The site addressed here, on a DUF1934 domain-containing protein from Ligilactobacillus, posed a mixed chemical problem. Its strands and loops presented aliphatic and tyrosine side chains alongside glutamines, several glutamates and an arginine, so a binder had to cover nonpolar surface while accommodating nearby charges. All outcomes and contacts below are predictions, drawn from modeled target–binder complexes rather than from measurement.

Target sequence: MKEMCAERMIKVAELSNGIPVTIHVVTQNIQDNQVVDYDEVFEGQFFQMGASIYLRYQETAEQEALVTFKITANGEVQLTRKTDEMNLRLYFVAGKQVNAKYVTPYGVVPVTSRTSKLQAEVDDTLRGIIGQINIDYTLNSGQQLLGRYKIRLQFKG

Starting minibinder, 87 residues: MRKVKSELLLVPPKNPDEILALYNIDGRHYVLPVKIEGGSLKAQAVIVENGKEVAVADIDAEKNEVTILPPESAKPDAKPAFEIRFT

Modelled complex:
Amino acid sequence: MKEMCAERMIKVAELSNGIPVTIHVVTQNIQDNQVVDYDEVFEGQFFQMGASIYLRYQETAEQEALVTFKITANGEVQLTRKTDEMNLRLYFVAGKQVNAKYVTPYGVVPVTSRTSKLQAEVDDTLRGIIGQINIDYTLNSGQQLLGRYKIRLQFKG
Amino acid sequence: MRKVKSELLLVPPKNPDEILALYNIDGRHYVLPVKIEGGSLKAQAVIVENGKEVAVADIDAEKNEVTILPPESAKPDAKPAFEIRFT
């Protein structure tokens, strides 16, 4: 009897918002000899839907965006930043250039990503979840370079 | 008062009296509409950080120049610049 209850509870947890994880995100942006680093720690959620893995956290300052990293079975990564006023979805495909749109209150900014490094590793054990996402990419709008970026993310549950 | 580099991105307008500009100020990217009134390509935007107005960007789109002024310099029709963050 406990086996059936445990299985049902596990399914409810998978549908409700996944497993709590601590997420350490370090980002680097090199622009005109300036480096803008973000080094933030969030309490977020890890969940799996089909063959895709999702990592989600809520920013607590500035834009307060809901951030989602999706890792597909093919090892591709999507980054979504979303608020009531803006929406960005970046696609990272190793060695590829992908068009995207940054939706803002004032209009849509076309952007193009080019990914030079893409690593995503997840170890889902009975003792917990641990993983990392490492991305090097550039963004352009048309011919104009917006910046060169590095994401270094580790999570542990 | 200081001048900063800008990256002017002209998006095809839905309204011919408007262009959309993208500026890079100290490594942060901002977007705002620039309305063409009386044939002048000038606008003001308010830079807001942590809920506080910290500066005014005085924009001359024809010269592709941005002058940073104290927040007290804001005209009544200045709009908040929207920061676009990619990560």
């Amino acid at each position: 009897m406990k086996e059936m209850c445990a299985e049902r509870m596990i399914k409810v947890a998978e549908l409700s918002n996944g497993i709590p994880v601590t997420i350490h995100v370090v980002t680097q942006n090199i622009q005109d000899n300036q480096v803008v680093d973000y080094d933030e720690v969030f309490e977020g959620q890890f969940f799996q839907m089909g063959a895709s893995i999702y990592l989600r956290y809520q920013e607590t300052a500035e834009q307060e965006a809901l951030v989602t990293f999706k890792i597909t079975a093919n090892g591709e990564v999507q980054l979504t930043r979303k608020t009531d006023e803006m929406n960005l979805r970046l696609y990272f495909v190793a060695g590829k250039q992908v068009n995207a749109k940054y939706v803002t209150p004032y209009g849509v900014v076309p952007v193009t990503s080019r990914t030079s490094k893409l690593q995503a590793e997840v170890d889902d054990t009975l003792r917990g979840i641990i993983g990392q996402i490492n991305i090097d990419y550039t963004l352009n709008s048309g011919q104009q370079l917006l910046g060169r970026y590095k994401i270094r993310l580790q999570f542990k549950g | 008062m200081r001048k900063v580099k800008s990256e002017l991105l002209l998006v095809p307008p839905k309204n011919p009296d408007e262009i959309l500009a993208l500026y890079n100020i100290d490594g942060r990217h901002y977007v705002l509409p620039v309305k063409i009134e009386g044939g002048s390509l000038k606008a003001q935007a308010v830079i807001v950080e942590n809920g506080k107005e910290v500066a005014v960007a005085d924009i001359d789109a024809e010269k592709n120049e941005v002058t940073i002024l104290p927040p007290e310099s804001a005209k009544p029709d200045a709009k908040p610049a929207f920061e676009i963050r990619f990560t």

In the starting model, the binder's C-terminal loop supplied much of the interface, with F82, I84 and F86 against nonpolar target side chains and R85 among target glutamates. Binder strand residues L20, V31 and P33 covered the target segment from T104 to G107. Each mutant was made from, and compared with, the incumbent, meaning the best design up to that point.

## Mutant 1

F82->S + F86->Y + T87->E came out behind in the prediction. In the incumbent, F82 lay against target M86, T104, P105 and Y106, F86 against target Y102, L139 and Y149, and T87 against target T27 and I151. Greater polarity may have suited these surfaces poorly, but the mutant could not be placed reliably, and no single substitution could be blamed.

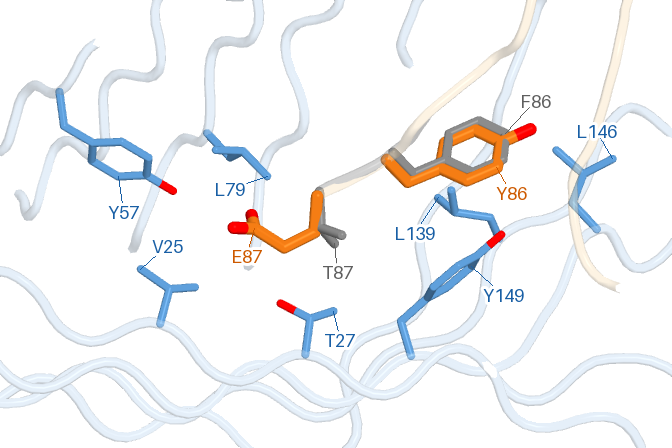
Binder F86->Y + T87->E near target T27, L139 and Y149, with old side chains gray, new ones orange and target residues blue. The close-ups each come from a single predicted structure, whose polar contacts are dashed; the text goes by what most predictions agree on, which may be fewer bonds.

## Mutant 2

F82->E + R85->A was computed to be strongly unfavorable. R85 had formed salt bridges with target E40, E59 and E62 while resting against target Y38 and R81. The mutant gave no dependable binding geometry. Removing that cation and replacing an aromatic ring with a carboxylate plausibly both hurt beside an acidic surface.

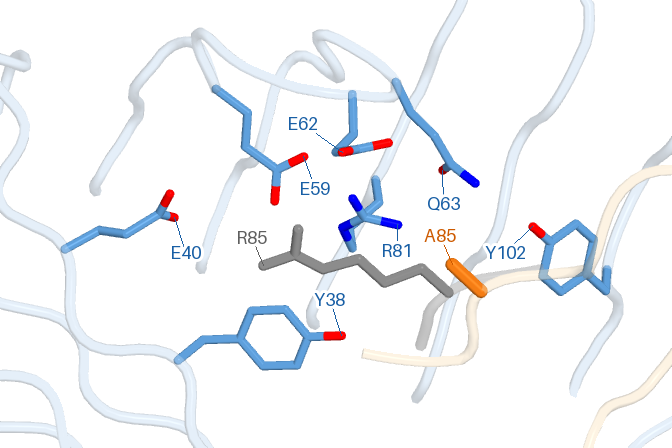
Binder R85->A among target Y38, E40, E59, E62 and R81.

## Mutant 3

L8->I left the prediction essentially unchanged, and the starting design remained the incumbent. Neither isomer made persistent contact with the target from this loop position. New contacts elsewhere, binder K14 with target G107 and binder L22 with target L146, brought no evident benefit.

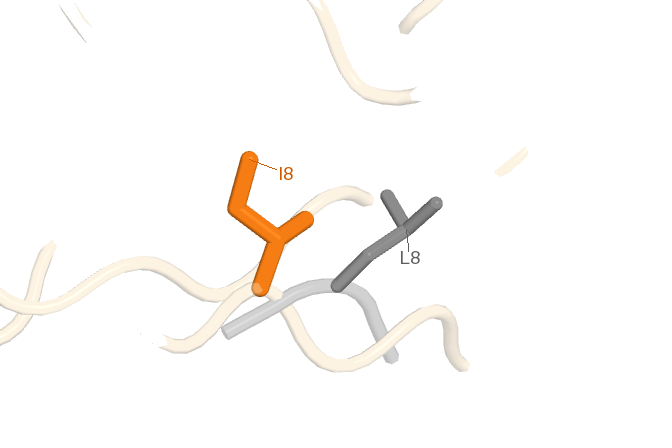
Binder L8->I, with no target residue close enough to be drawn.

## Mutant 4

I84->L came out ahead in the prediction and became the incumbent. Leucine kept this loop position's contact with target Y102 and also reached target V109. Moving the branch point farther from the backbone probably fitted the nonpolar patch better.

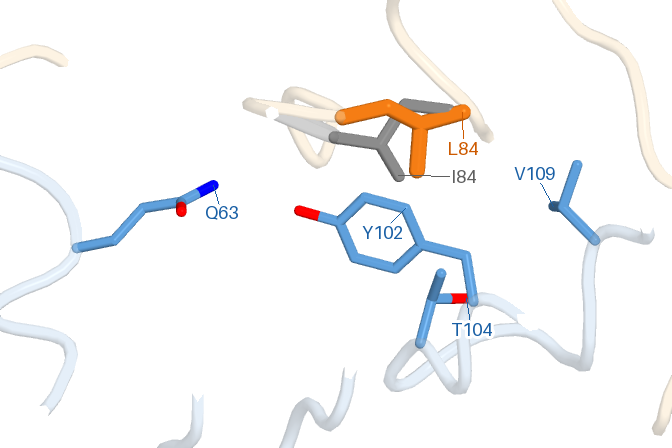
Binder I84->L beside target Y102, T104 and V109.

## Mutant 5

With V31->T + P33->V, the design was less likely to bind, by the model. Both strand positions kept their partners, target T104 and Y106 respectively, but hydrogen bonds from binder N24 to target Q31 and from the binder R85 backbone to target R81 disappeared. A small shift in the binder's seating could explain this, although the two substitutions were not separated.

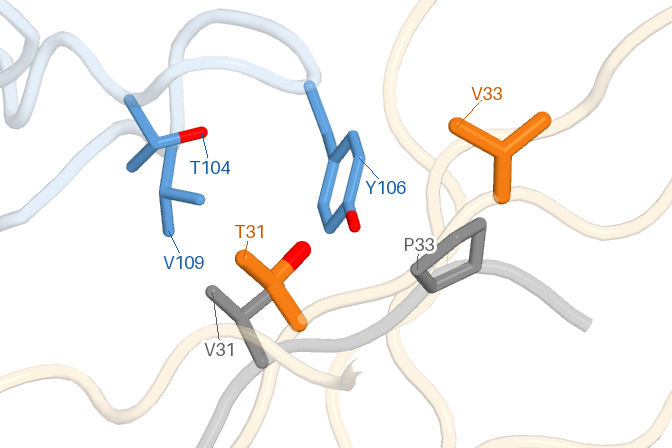
Binder V31->T + P33->V facing target T104, Y106 and V109.

## Mutant 6

L32->S was computed to be favorable and was carried forward. Leucine and serine alike only grazed target Y106, so the contacts did not explain the gain. A small polar group may simply have suited a strand position so little buried by the target.

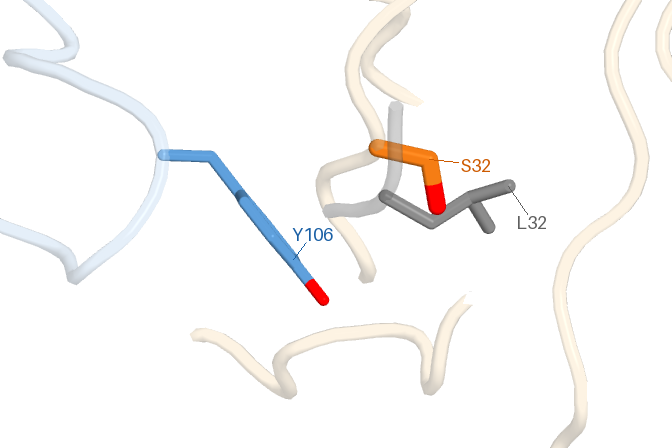
Binder L32->S near target Y106.

## Mutant 7

E7->R + P13->A made binding more likely, by the model, and both substitutions were retained. R7 met target Q144 more lightly than glutamate had, while A13 brushed target Y106, where proline had lacked a steady partner. Binder K14 gained a main-chain hydrogen bond with the backbone of target Y106, perhaps because removing the adjacent proline freed the loop. Other contacts were exchanged, with binder F82 trading target T104 for E85, and neither substitution could be credited alone.

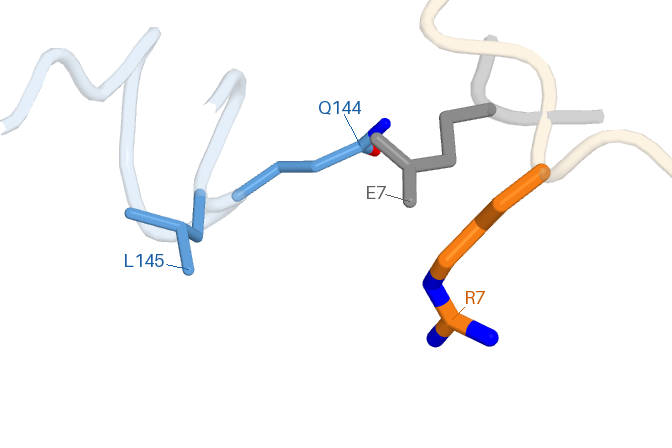
Binder E7->R near target Q144 and L145.

## Mutant 8

L22->K + K79->H + L84->F fell far behind in the prediction. F84 kept target Y102 but lost target V109, K22 brought a charged side chain against target L146, and position 79 stayed at the fringe of target Y106. An oversized ring and a charge beside nonpolar surface were both plausible causes.

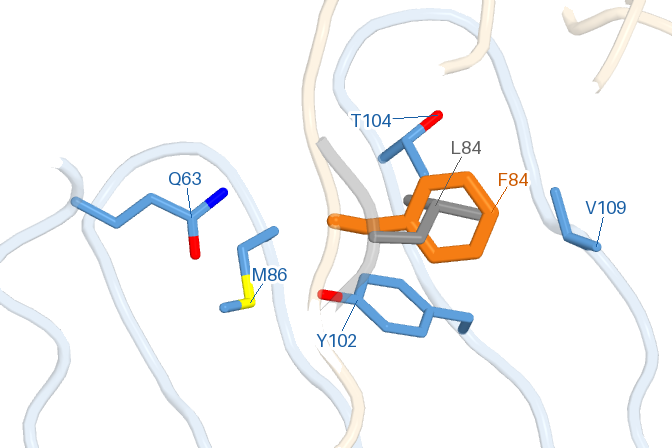
Binder L84->F near target M86, Y102, T104 and V109.

## Mutant 9

F82->Y was computed to be neutral and was not retained. The ring kept its contacts with target E85, M86, P105 and Y106, and the new hydroxyl hydrogen-bonded to target E85. That bond may only have repaid the cost of removing water from its partners.

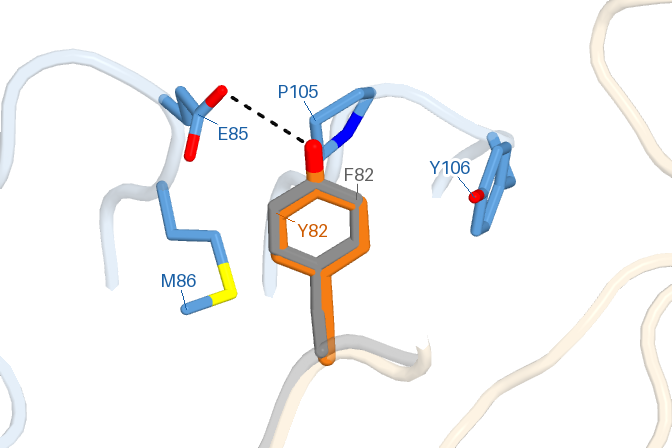
Binder F82->Y against target E85, M86, P105 and Y106.

## Mutant 10

By the model, L20->H was much less likely to bind. From its strand, leucine had covered target Y106 and G107. Histidine still touched target Y106 and hydrogen-bonded to its backbone, but lost target G107. The backbone bond from binder K14 to target Y106 also vanished, as did the salt bridge from binder R28 to target E62. A polar ring apparently replaced aliphatic packing poorly here.

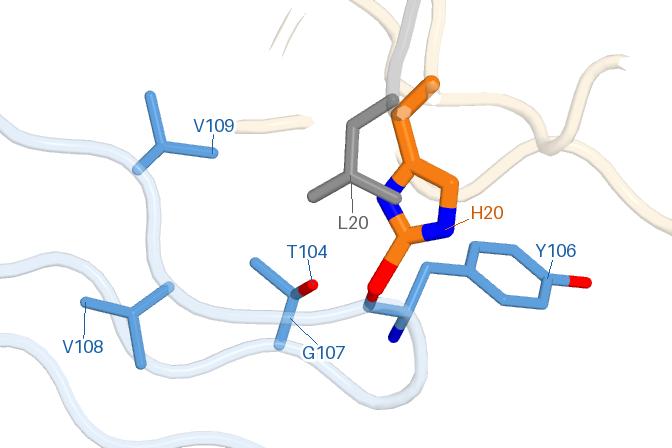
Binder L20->H beside target Y106, G107 and V108.

## Mutant 11

L8->I + L22->V + E83->H came out ahead in the prediction and became the incumbent. H83 preserved the backbone hydrogen bond to target Q63 while removing a negative charge near target E62. V22 settled against target V109, which leucine had only skimmed, although binder L84 lost its contact there. Since L8->I had been neutral in an earlier background, relief of repulsion or closer packing at position 22 seemed the likelier explanation.

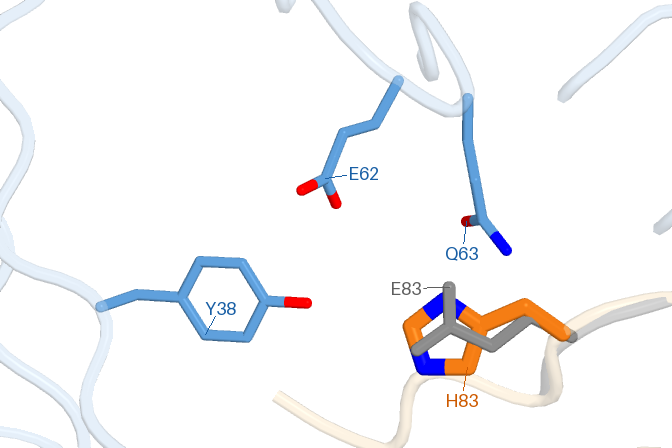
Binder E83->H near target Y38, E62 and Q63.

## Mutant 12

F82->Y, made in the new incumbent, came out level in the prediction and was set aside. Tyrosine again added a hydrogen bond to target E85 and kept the ring contacts, suggesting that the ring mattered more than the hydroxyl.

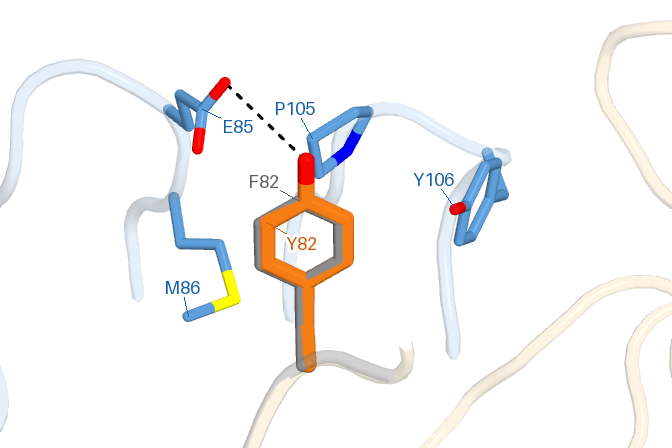
Binder F82->Y with target E85, M86, P105 and Y106.

## Mutant 13

F86->G was about as likely to bind as the incumbent, by the model, and did not replace it. Glycine gave up packing against target Y102, L139, L146 and Y149, keeping only the backbone hydrogen bond to target Y137. The contacts did not explain why so large a loss was tolerated, though the main chain may have been the more important part.

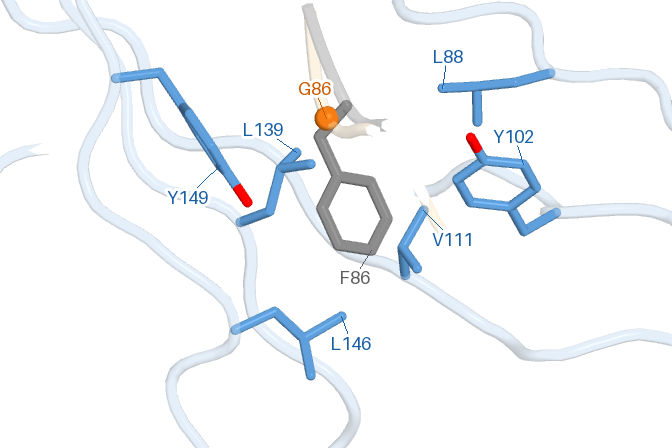
Binder F86->G near target Y102, L139, L146 and Y149.

## Mutant 14

H83->T + L84->I was computed to be unfavorable. The backbone bond from position 83 to target Q63 and the contact of position 84 with target Y102 both persisted, leaving no obvious cause. The result agreed with the preference for leucine in mutant 4, but threonine, also β-branched, could have contributed.

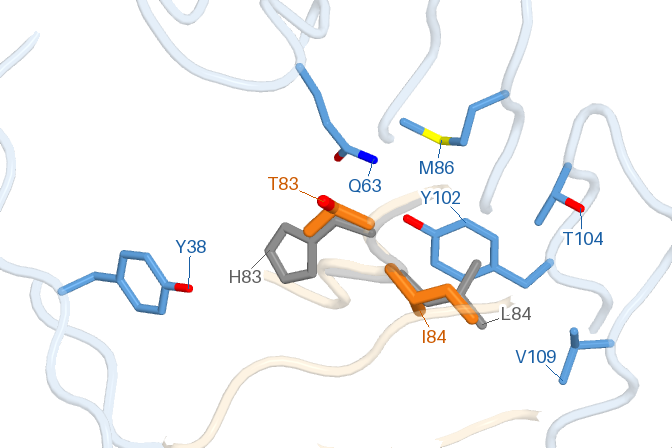
Binder H83->T + L84->I near target Q63, Y102 and V109.

## Mutant 15

R7->I + L20->Y + F82->D came out far behind in the prediction. I7 lost the packing and backbone hydrogen bond that arginine had made with target Q144, and Y20 kept target Y106 but not G107. D82 touched target M86 and hydrogen-bonded to target Y106, yet lost target P105 and placed a like charge beside target E85. Any of these changes could have been costly.

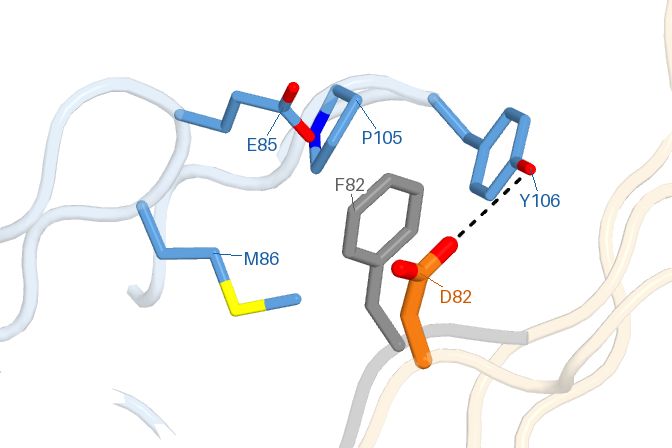
Binder F82->D near target E85, M86, P105 and Y106.

## Mutant 16

F86->A made no appreciable difference to the prediction, so the incumbent stood. Alanine kept the backbone bond to target Y137 and, of the ring's partners, only target Y149. As with glycine, a large side chain appeared dispensable here.

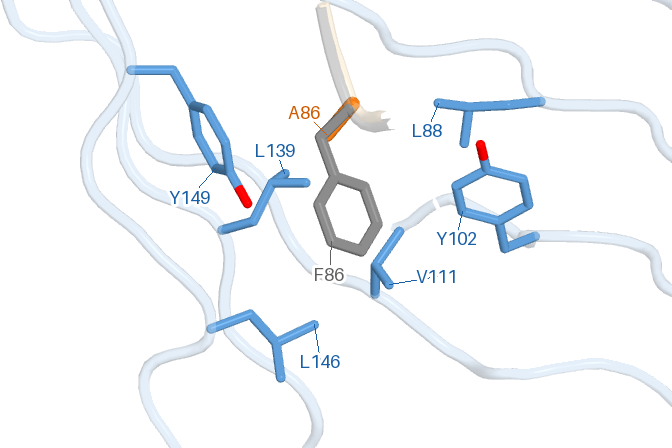
Binder F86->A near target Y102, L139, L146 and Y149.

## The final design and the target's preferences

Mutant 11 was the best design overall and came out far ahead of the start in the prediction, with a confidently modeled interface. It carried E7->R + L8->I + P13->A + L22->V + L32->S + E83->H + I84->L.

Final sequence: MRKVKSRILLVPAKNPDEILAVYNIDGRHYVSPVKIEGGSLKAQAVIVENGKEVAVADIDAEKNEVTILPPESAKPDAKPAFHLRFT

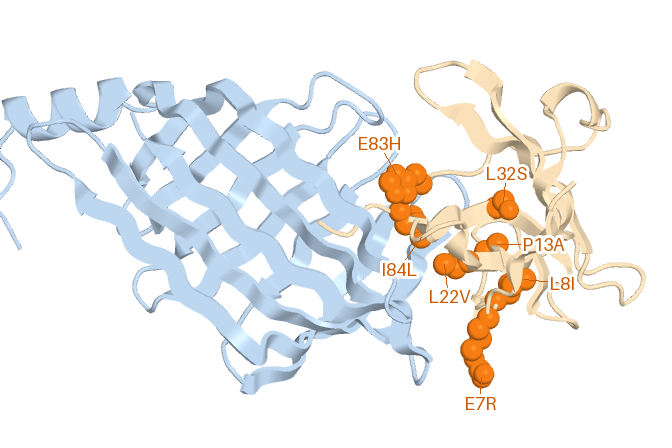
The whole final complex, with the target pale blue, the binder pale orange and side chains that differ from the start as orange spheres.

The predictions favored a binder whose C-terminal loop matched both the nonpolar and the acidic parts of the site. That meant an aromatic ring, phenylalanine or tyrosine, at position 82 against target M86, P105 and Y106, and leucine at 84 beside target Y102. Arginine at 85, paired with target E40 and E59, and histidine rather than glutamate at 83 also appeared preferable, although both were changed only in combination. Position 86 kept its backbone bond to target Y137 and tolerated alanine or glycine despite its extensive original packing.

On the binder strands, the clearest preference was for leucine at 20, over target Y106 and G107, with V22, V31 and P33 covering the neighboring surface and serine preferred to leucine at the peripheral position 32. The predictions argued against histidine at 20 and, on the weaker evidence of combined substitutions, against acidic residues near the target's glutamates, small polar residues at 82, lysine at 22 and aromatic bulk at 20 or 84.